# A nanobody against an IclR-type helix-turn-helix protein

Our target was an HTH IclR-type domain-containing protein from Actinomycetota, possibly just one domain of the full protein.

Here is its sequence: MAGPRMTLPTQLVLRTLMTDPTREYYGLEICAEAGLPSGTIHPILARLERVGWLRSRWEEVDPVREGRPRRRYYSIDPASVAPVRAALHRADRSATALAHLRPRLAGER

The binder was a nanobody, and it began like this: QVQLQESGGGLVQAGGSLRLSCAASGSDISSADMTWYRQAPGKQREWVATMFPNGIILYASSVEGRFTLSRDNAKNTVYLQMNSLKPEDTAVYYCNLRRDRKRYWGQGTQVTVSS

Computed backbone of the complex, before any changes:
């Protein structure tokens, strides 16, 4: 299956998760690490889960006891790490191609 | 109780090789996520490689092609073969066993790669 569209926010989410692809991350943590608001992150996480690149689960706590809603944790599906890495690599090549067109924008000091 | 003992660290020149071992007791490594992490002084702990129970092995981009993770189920031991070592690989290497969302850590083994 072809991967999802690799918008810059999607790349940032995936890079965050690829820091440790064996770890589970909750939504606010991903927002903080990727530097993106929750309204941007949640549609990306949902789409990545639908294409099978992420898995999710609900936190196993009693919300009443914890005094907060249950968190939803996300992790990269192990079989998808190779496709994710490849998609990020292709996106880097595209960014490199665009970077030689950006000297006027990037040269501002 | 689950216990992990790393060994095989040492001092090696750049371009050299080392083989790290992580012997586990109290849990069967074939049913757990077996991970190597490393931590250089003053830096955050970095994921290196993981073997899942289903046999999938993942490597960090910085080590792929140079490091090979393997296991010997009869000895309940995982190995990290580290080839083409670079000074940037200098760190304490930690073995981690994860099962049922619990993580168990070894005490670590020092790897030092000189230029």

The site took in a target loop running through D20, P21, T22, R23 and E24, along with M18, T19, P78, A79, V81 and R85 on helices and R57 on a strand. I'll number both chains sequentially, with no antibody scheme. Every structure and binding effect I'll describe was computed, and none was measured.

## 1. R103H

We began in the nanobody's CDR3, where R103H replaced an arginine that only grazed target T22 and R23. The swap left the nanobody a weaker predicted binder, so we kept the starting design. The mutant had no reliable pose, and such faint original contacts did not explain the loss.

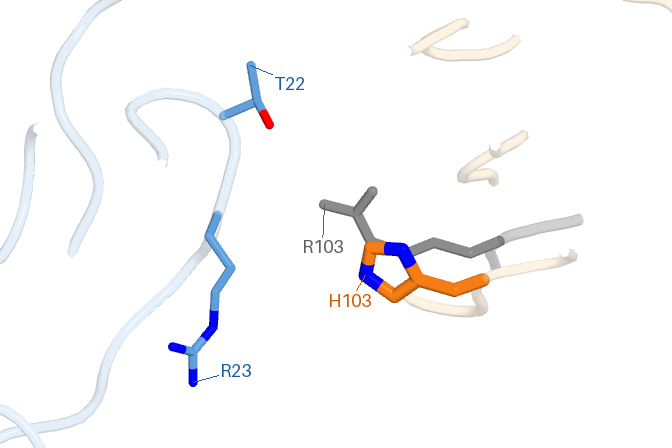
R103H beside target T22 and R23, with the old side chain gray, the new one orange and the target's residues blue. Here and below, any dashes link polar atoms that lie close in one sampled model; a bond that most other predictions lack is treated as absent in the text.

## 2. T50R

T50R changed a CDR2 threonine that rested against target T22. Predicted binding after this swap was reduced, and we set it aside. No dependable placement emerged for the mutant. A long, charged arginine may simply have been too much for a space that suited a compact threonine.

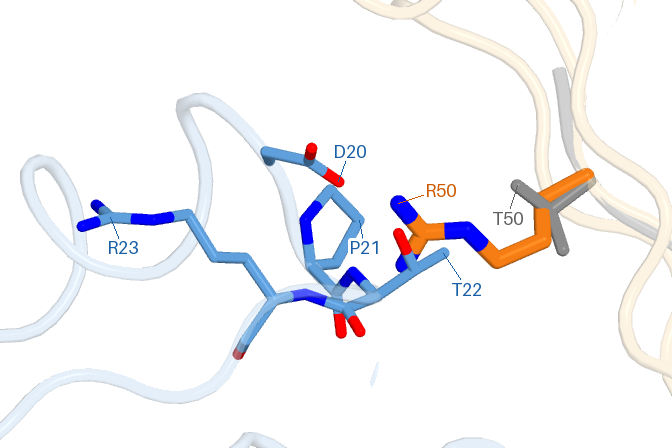
T50R laid onto the earlier pose, near target D20, P21, T22 and R23.

## 3. F52W, I56W and R101L

This mutant combined F52W, I56W and R101L. In CDR2, F52 lay against target T22 and P78, and I56 against P78 and A79. In CDR3, R101 formed a salt bridge with target E60 while pressing against the like-charged target R57.

Modelled binding deteriorated versus the best design so far, and the complex was left unresolved. The tryptophans could have crowded target P78, and leucine could not form a salt bridge, but we couldn't separate those effects.

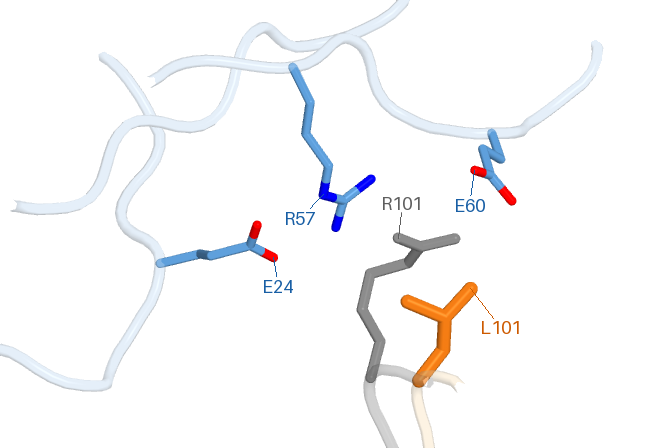
R101L on the earlier pose, with target E24, R57 and E60.

## 4. Y59I, R98V and R101V

Next came Y59I, R98V and R101V. The nanobody's Y59 hydrogen-bonded through its backbone to target R85, its R98 bonded to the backbone of target T22, and its R101 reached target R57 and E60.

Together, these changes decreased the nanobody's predicted affinity, and we dropped them. The pose was uncertain. Valine side chains cannot make the arginines' polar contacts, which offered one possible explanation.

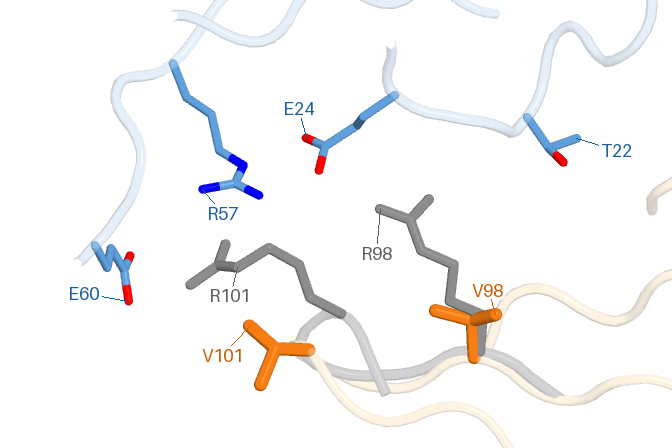
R98V and R101V overlaid on the earlier pose, near target T22, E24, R57 and E60.

## 5. L58M, R98N and R101D

Here L58M changed a CDR2 leucine touching target V81. R98N shortened the side chain bonded to the target T22 backbone, and R101D reversed the charge facing target R57 and E60.

The computed consequence for complex formation was a loss, with no trustworthy geometry to inspect. Asparagine might have fallen short of the target loop, or aspartate might have repelled target E60. None of these swaps went forward.

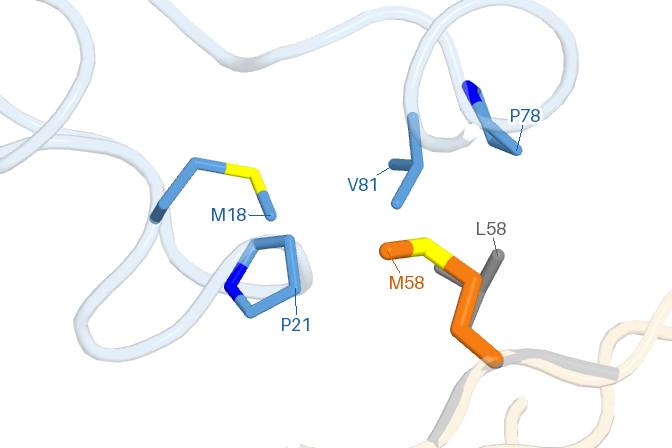
L58M placed on the earlier pose, among target M18, P21, P78 and V81.

## 6. F52Q, Y59R and R98L

We then had F52Q, at the contact with target T22 and P78; Y59R, at the backbone bond to target R85; and R98L, at the bond to the target T22 backbone.

Engineered into the best design so far, they were predicted to loosen binding, so the starting design stayed. The mutant could not be positioned with confidence. A polar glutamine beside proline, or a leucine where a hydrogen bond had been, could each have contributed.

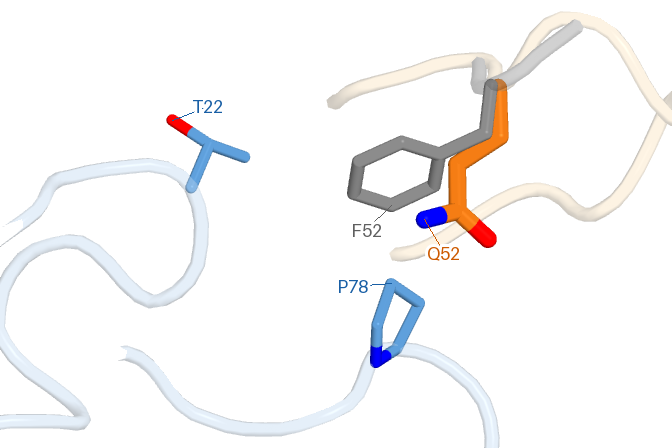
F52Q superimposed on the earlier pose, beside target T22 and P78.

## 7. R101L

Now consider R101L by itself, replacing the arginine that lay against target R57 and paired with target E60. It left us with a weaker binder in the prediction, and we discarded it.

Although the pose was unreliable, this mutant showed that the leucine was costly even without the tryptophans of mutant 3. Removing the like-charge pairing with target R57 was apparently not enough, perhaps because this charged patch needed a polar partner.

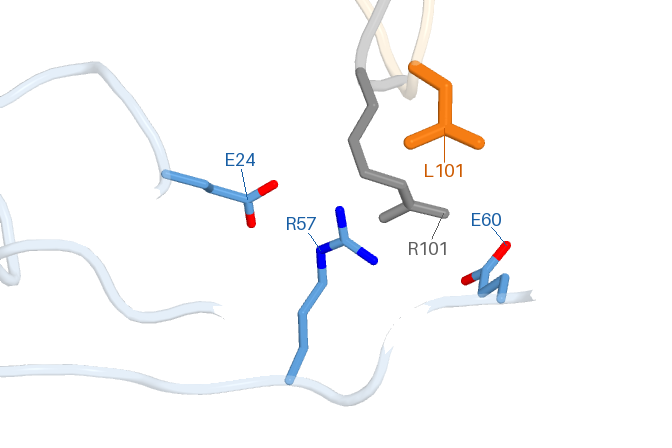
R101L alone, laid onto the earlier pose near target E24, R57 and E60.

## 8. F52V, L58I and R101H

This mutant brought together F52V, L58I and R101H. The old phenylalanine touched target T22 and P78, the leucine touched target V81, and the arginine met target R57 and E60. Predicted binding after these swaps improved, making this the best design so far.

On the nanobody, V52 kept only the contact with target P78, while I58 reached target P21 as well as V81. H101 gave up the E60 salt bridge but stayed against target R57 and hydrogen-bonded to it. Elsewhere, the nanobody's R103 gained a hydrogen bond to the target T22 backbone.

Histidine is polar and usually neutral, so it plausibly eased repulsion while offering a bond that leucine could not. The branched side chains may also have fitted the prolines well. The credit belonged to the set, and we carried all three forward.

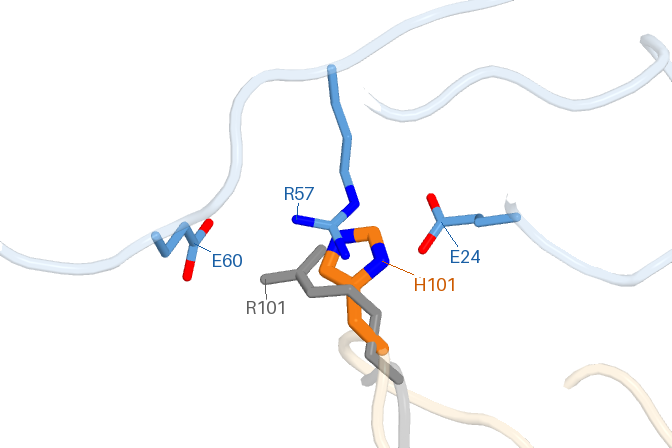
R101H with target E24, R57 and E60.

## 9. T50Q, I58K and R103N

On that background we tried T50Q, I58K and R103N. The nanobody's T50 touched target T22, and its I58 sat against target P21 and V81. Its R103 now hydrogen-bonded to target T22, including the backbone.

Computed binding deteriorated sharply versus the best design so far, and we kept none of the swaps. No convincing complex emerged. A charged lysine on a nonpolar patch was one suspect, but either change near target T22 could also have mattered.

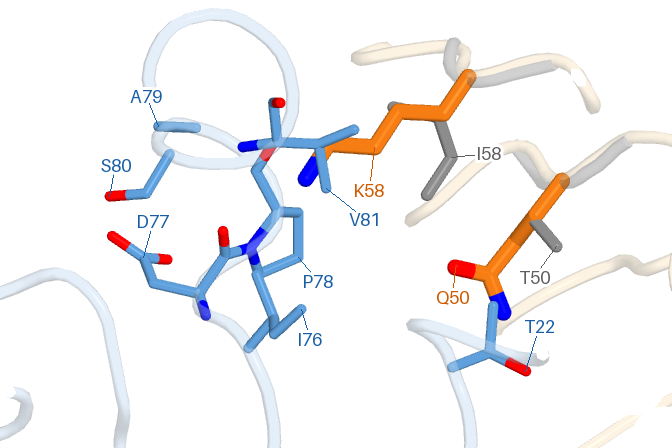
I58K and T50Q on the earlier pose, with target T22, P78, A79 and V81 among the surrounding residues.

## 10. R103D

R103D put a short, acidic side chain in place of the arginine bonded to target T22. This change greatly decreased the nanobody's predicted affinity and was rejected.

You might have expected an acid to suit the nearby target R23, but the mutant found no secure pose. Aspartate lacks arginine's reach and its hydrogen-bond donors, which may have outweighed any attraction.

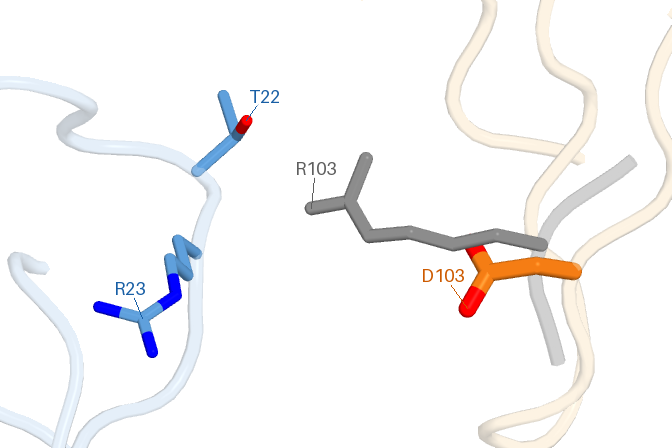
R103D next to target T22 and R23.

## 11. I58V, Y59G and R103N

Here I58V trimmed the side chain touching target P21 and V81, and Y59G changed the residue whose backbone bonded to target R85. R103N replaced the arginine bonded to target T22.

For complex formation, the prediction was a large loss, so mutant 8 remained our reference. The arrangement of the chains was unclear. Glycine can still make a backbone bond, but its flexibility might have unsettled that stretch; the two shortened side chains were equally possible causes.

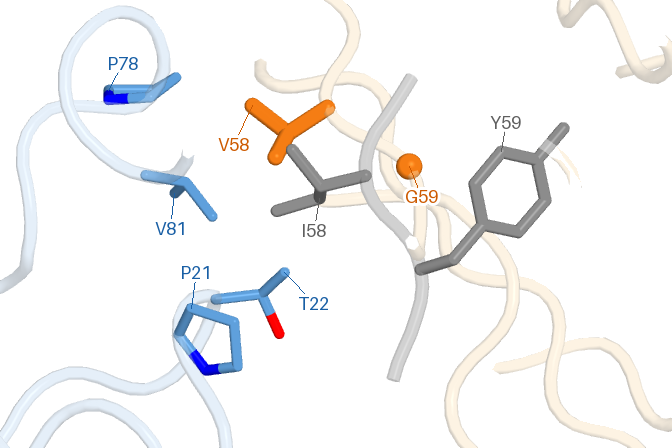
I58V and Y59G near target P21, T22, P78 and V81.

## 12. R103K

R103K kept the positive charge on the nanobody residue that bonded to target T22. Introduced into the best design so far, it loosened modelled binding considerably, and we retained the arginine.

Again we had no credible pose. Since histidine, aspartate and lysine had each fared worse here, I inferred that arginine's flat guanidinium group supplied something beyond charge.

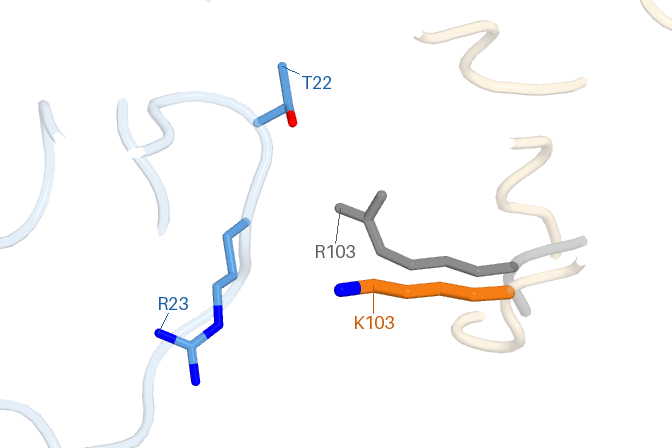
R103K alongside target T22 and R23.

## 13. I56K

Back in CDR2, I56K replaced the isoleucine nestled against target P78 and A79. It left the nanobody a far weaker predicted binder and went no further.

The pose could not be pinned down. Proline and alanine side chains offer nothing to pair with a charge, so lysine probably sacrificed a hydrophobic fit without compensation.

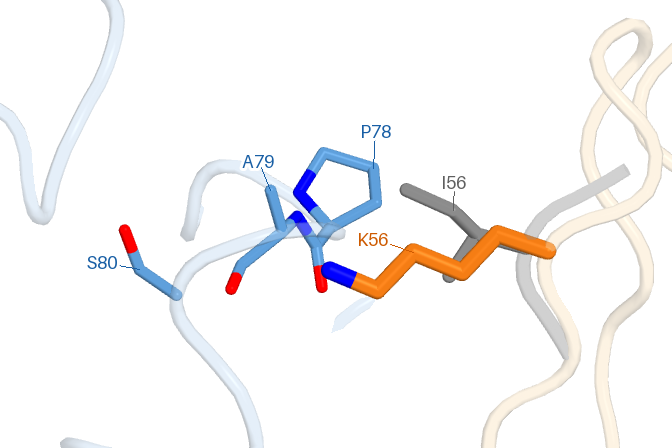
I56K overlaid on the earlier pose, by target P78, A79 and S80.

## 14. T35K

In CDR1, T35K changed a threonine that just brushed target T22. Binding after this swap was predicted to improve, and the mutant became the best design so far.

The new K35 formed a salt bridge with target D20 and a hydrogen bond with target T22. The nanobody's R98 also gained a salt bridge with target E24, while its Y37 lost a hydrogen bond to target T22 and its R103 lost the bond to that residue's backbone. Lysine probably had the length and charge to reach an acid that threonine had left unused.

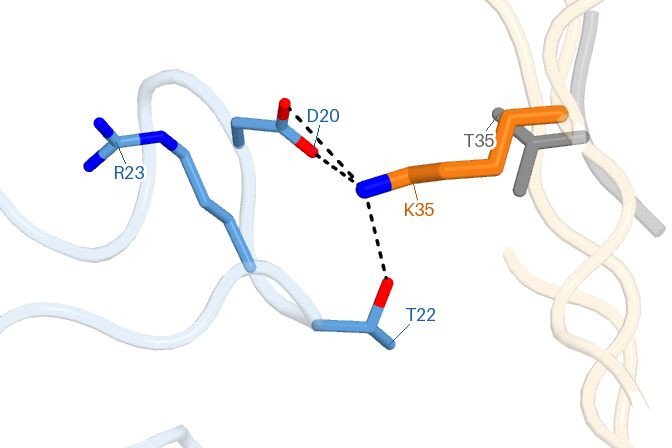
T35K with target D20, T22 and R23.

## 15. R98K

R98K changed the CDR3 arginine that bonded to the target T22 backbone and lay against target E24 in a salt bridge. Modelled binding improved over the best design so far, and we adopted the swap.

K98 preserved the backbone bond and still touched target E24, though the salt bridge disappeared. The nanobody's I58 also regained a contact with target P21 that had slipped away. The slimmer lysine may have let the surfaces settle together, but the contacts did not clearly explain the gain.

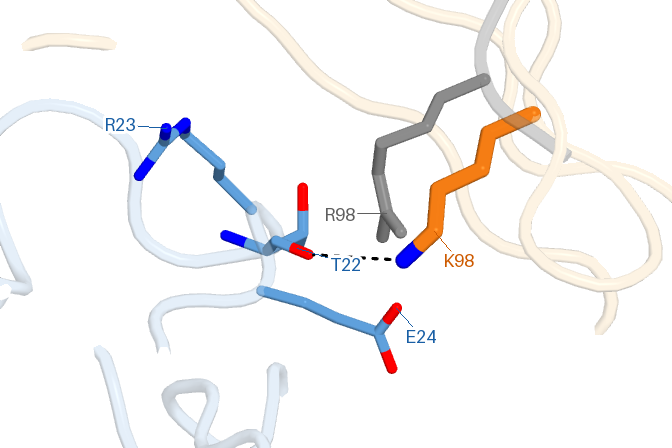
R98K beside target T22, R23 and E24.

## 16. K35H

K35H replaced the lysine that paired with target D20 and hydrogen-bonded to target T22. Within the nanobody, this change decreased predicted affinity, so we kept the lysine.

H35 merely leaned against target T22. The nanobody's Y37, W47 and R103 picked up contacts with that same threonine, and R103 moved clear of the like-charged target R23. However, its I58 lost touch with target P21, and its K98 with target E24. Since both threonine and histidine trailed lysine, the D20 salt bridge seemed the likeliest difference.

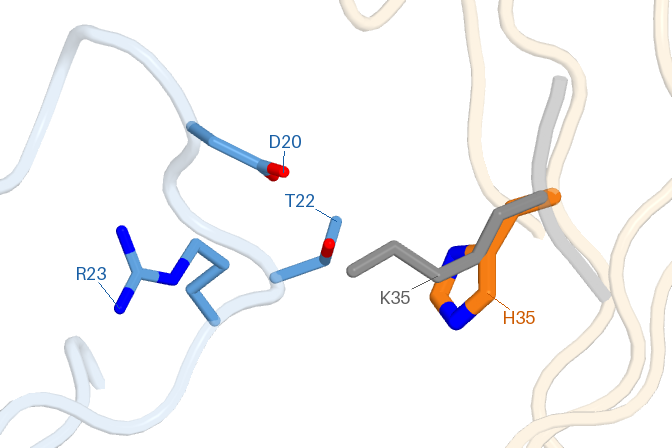
K35H near target D20, T22 and R23.

## What this target wanted

The best design overall was mutant 15, carrying T35K, F52V, L58I, R98K and R101H. It was predicted to bind far better than the start, with moderate confidence in its interface.

Here is that sequence: QVQLQESGGGLVQAGGSLRLSCAASGSDISSADMKWYRQAPGKQREWVATMVPNGIIIYASSVEGRFTLSRDNAKNTVYLQMNSLKPEDTAVYYCNLKRDHKRYWGQGTQVTVSS

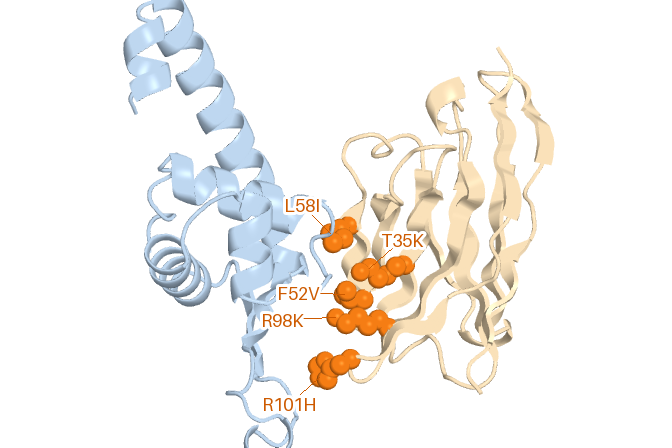
The final complex, with the target pale blue, the nanobody pale orange and the side chains that differ from the start as orange spheres.

So what did the predictions favor? At the target's D20–E24 loop, they favored nanobody lysines: K35 to pair with D20, and K98 to bond to the T22 backbone. They also preferred a compact T50 to arginine. The framework's Y37 and W47 supported this region, although we never varied them.

Against target P21, P78, A79 and V81, the favored design used branched hydrophobic residues, V52, I56 and I58. At target R57 it used the polar H101. Those choices at 52, 58 and 101 were supported only as a group. Target R85 was held by the nanobody's Y59 backbone and its untested S61 and E64.

The predictions argued against lysine at nanobody position 56, leucine at 101, histidine at 35, and every replacement tried for R103. That arginine ended up with only a like-charged neighbour, target R23, so its role remained unexplained, and it was never retested after K35 arrived. Above all, they favored matching each side chain to its patch, with positive charge reaching the acidic loop and nonpolar surfaces against the prolines.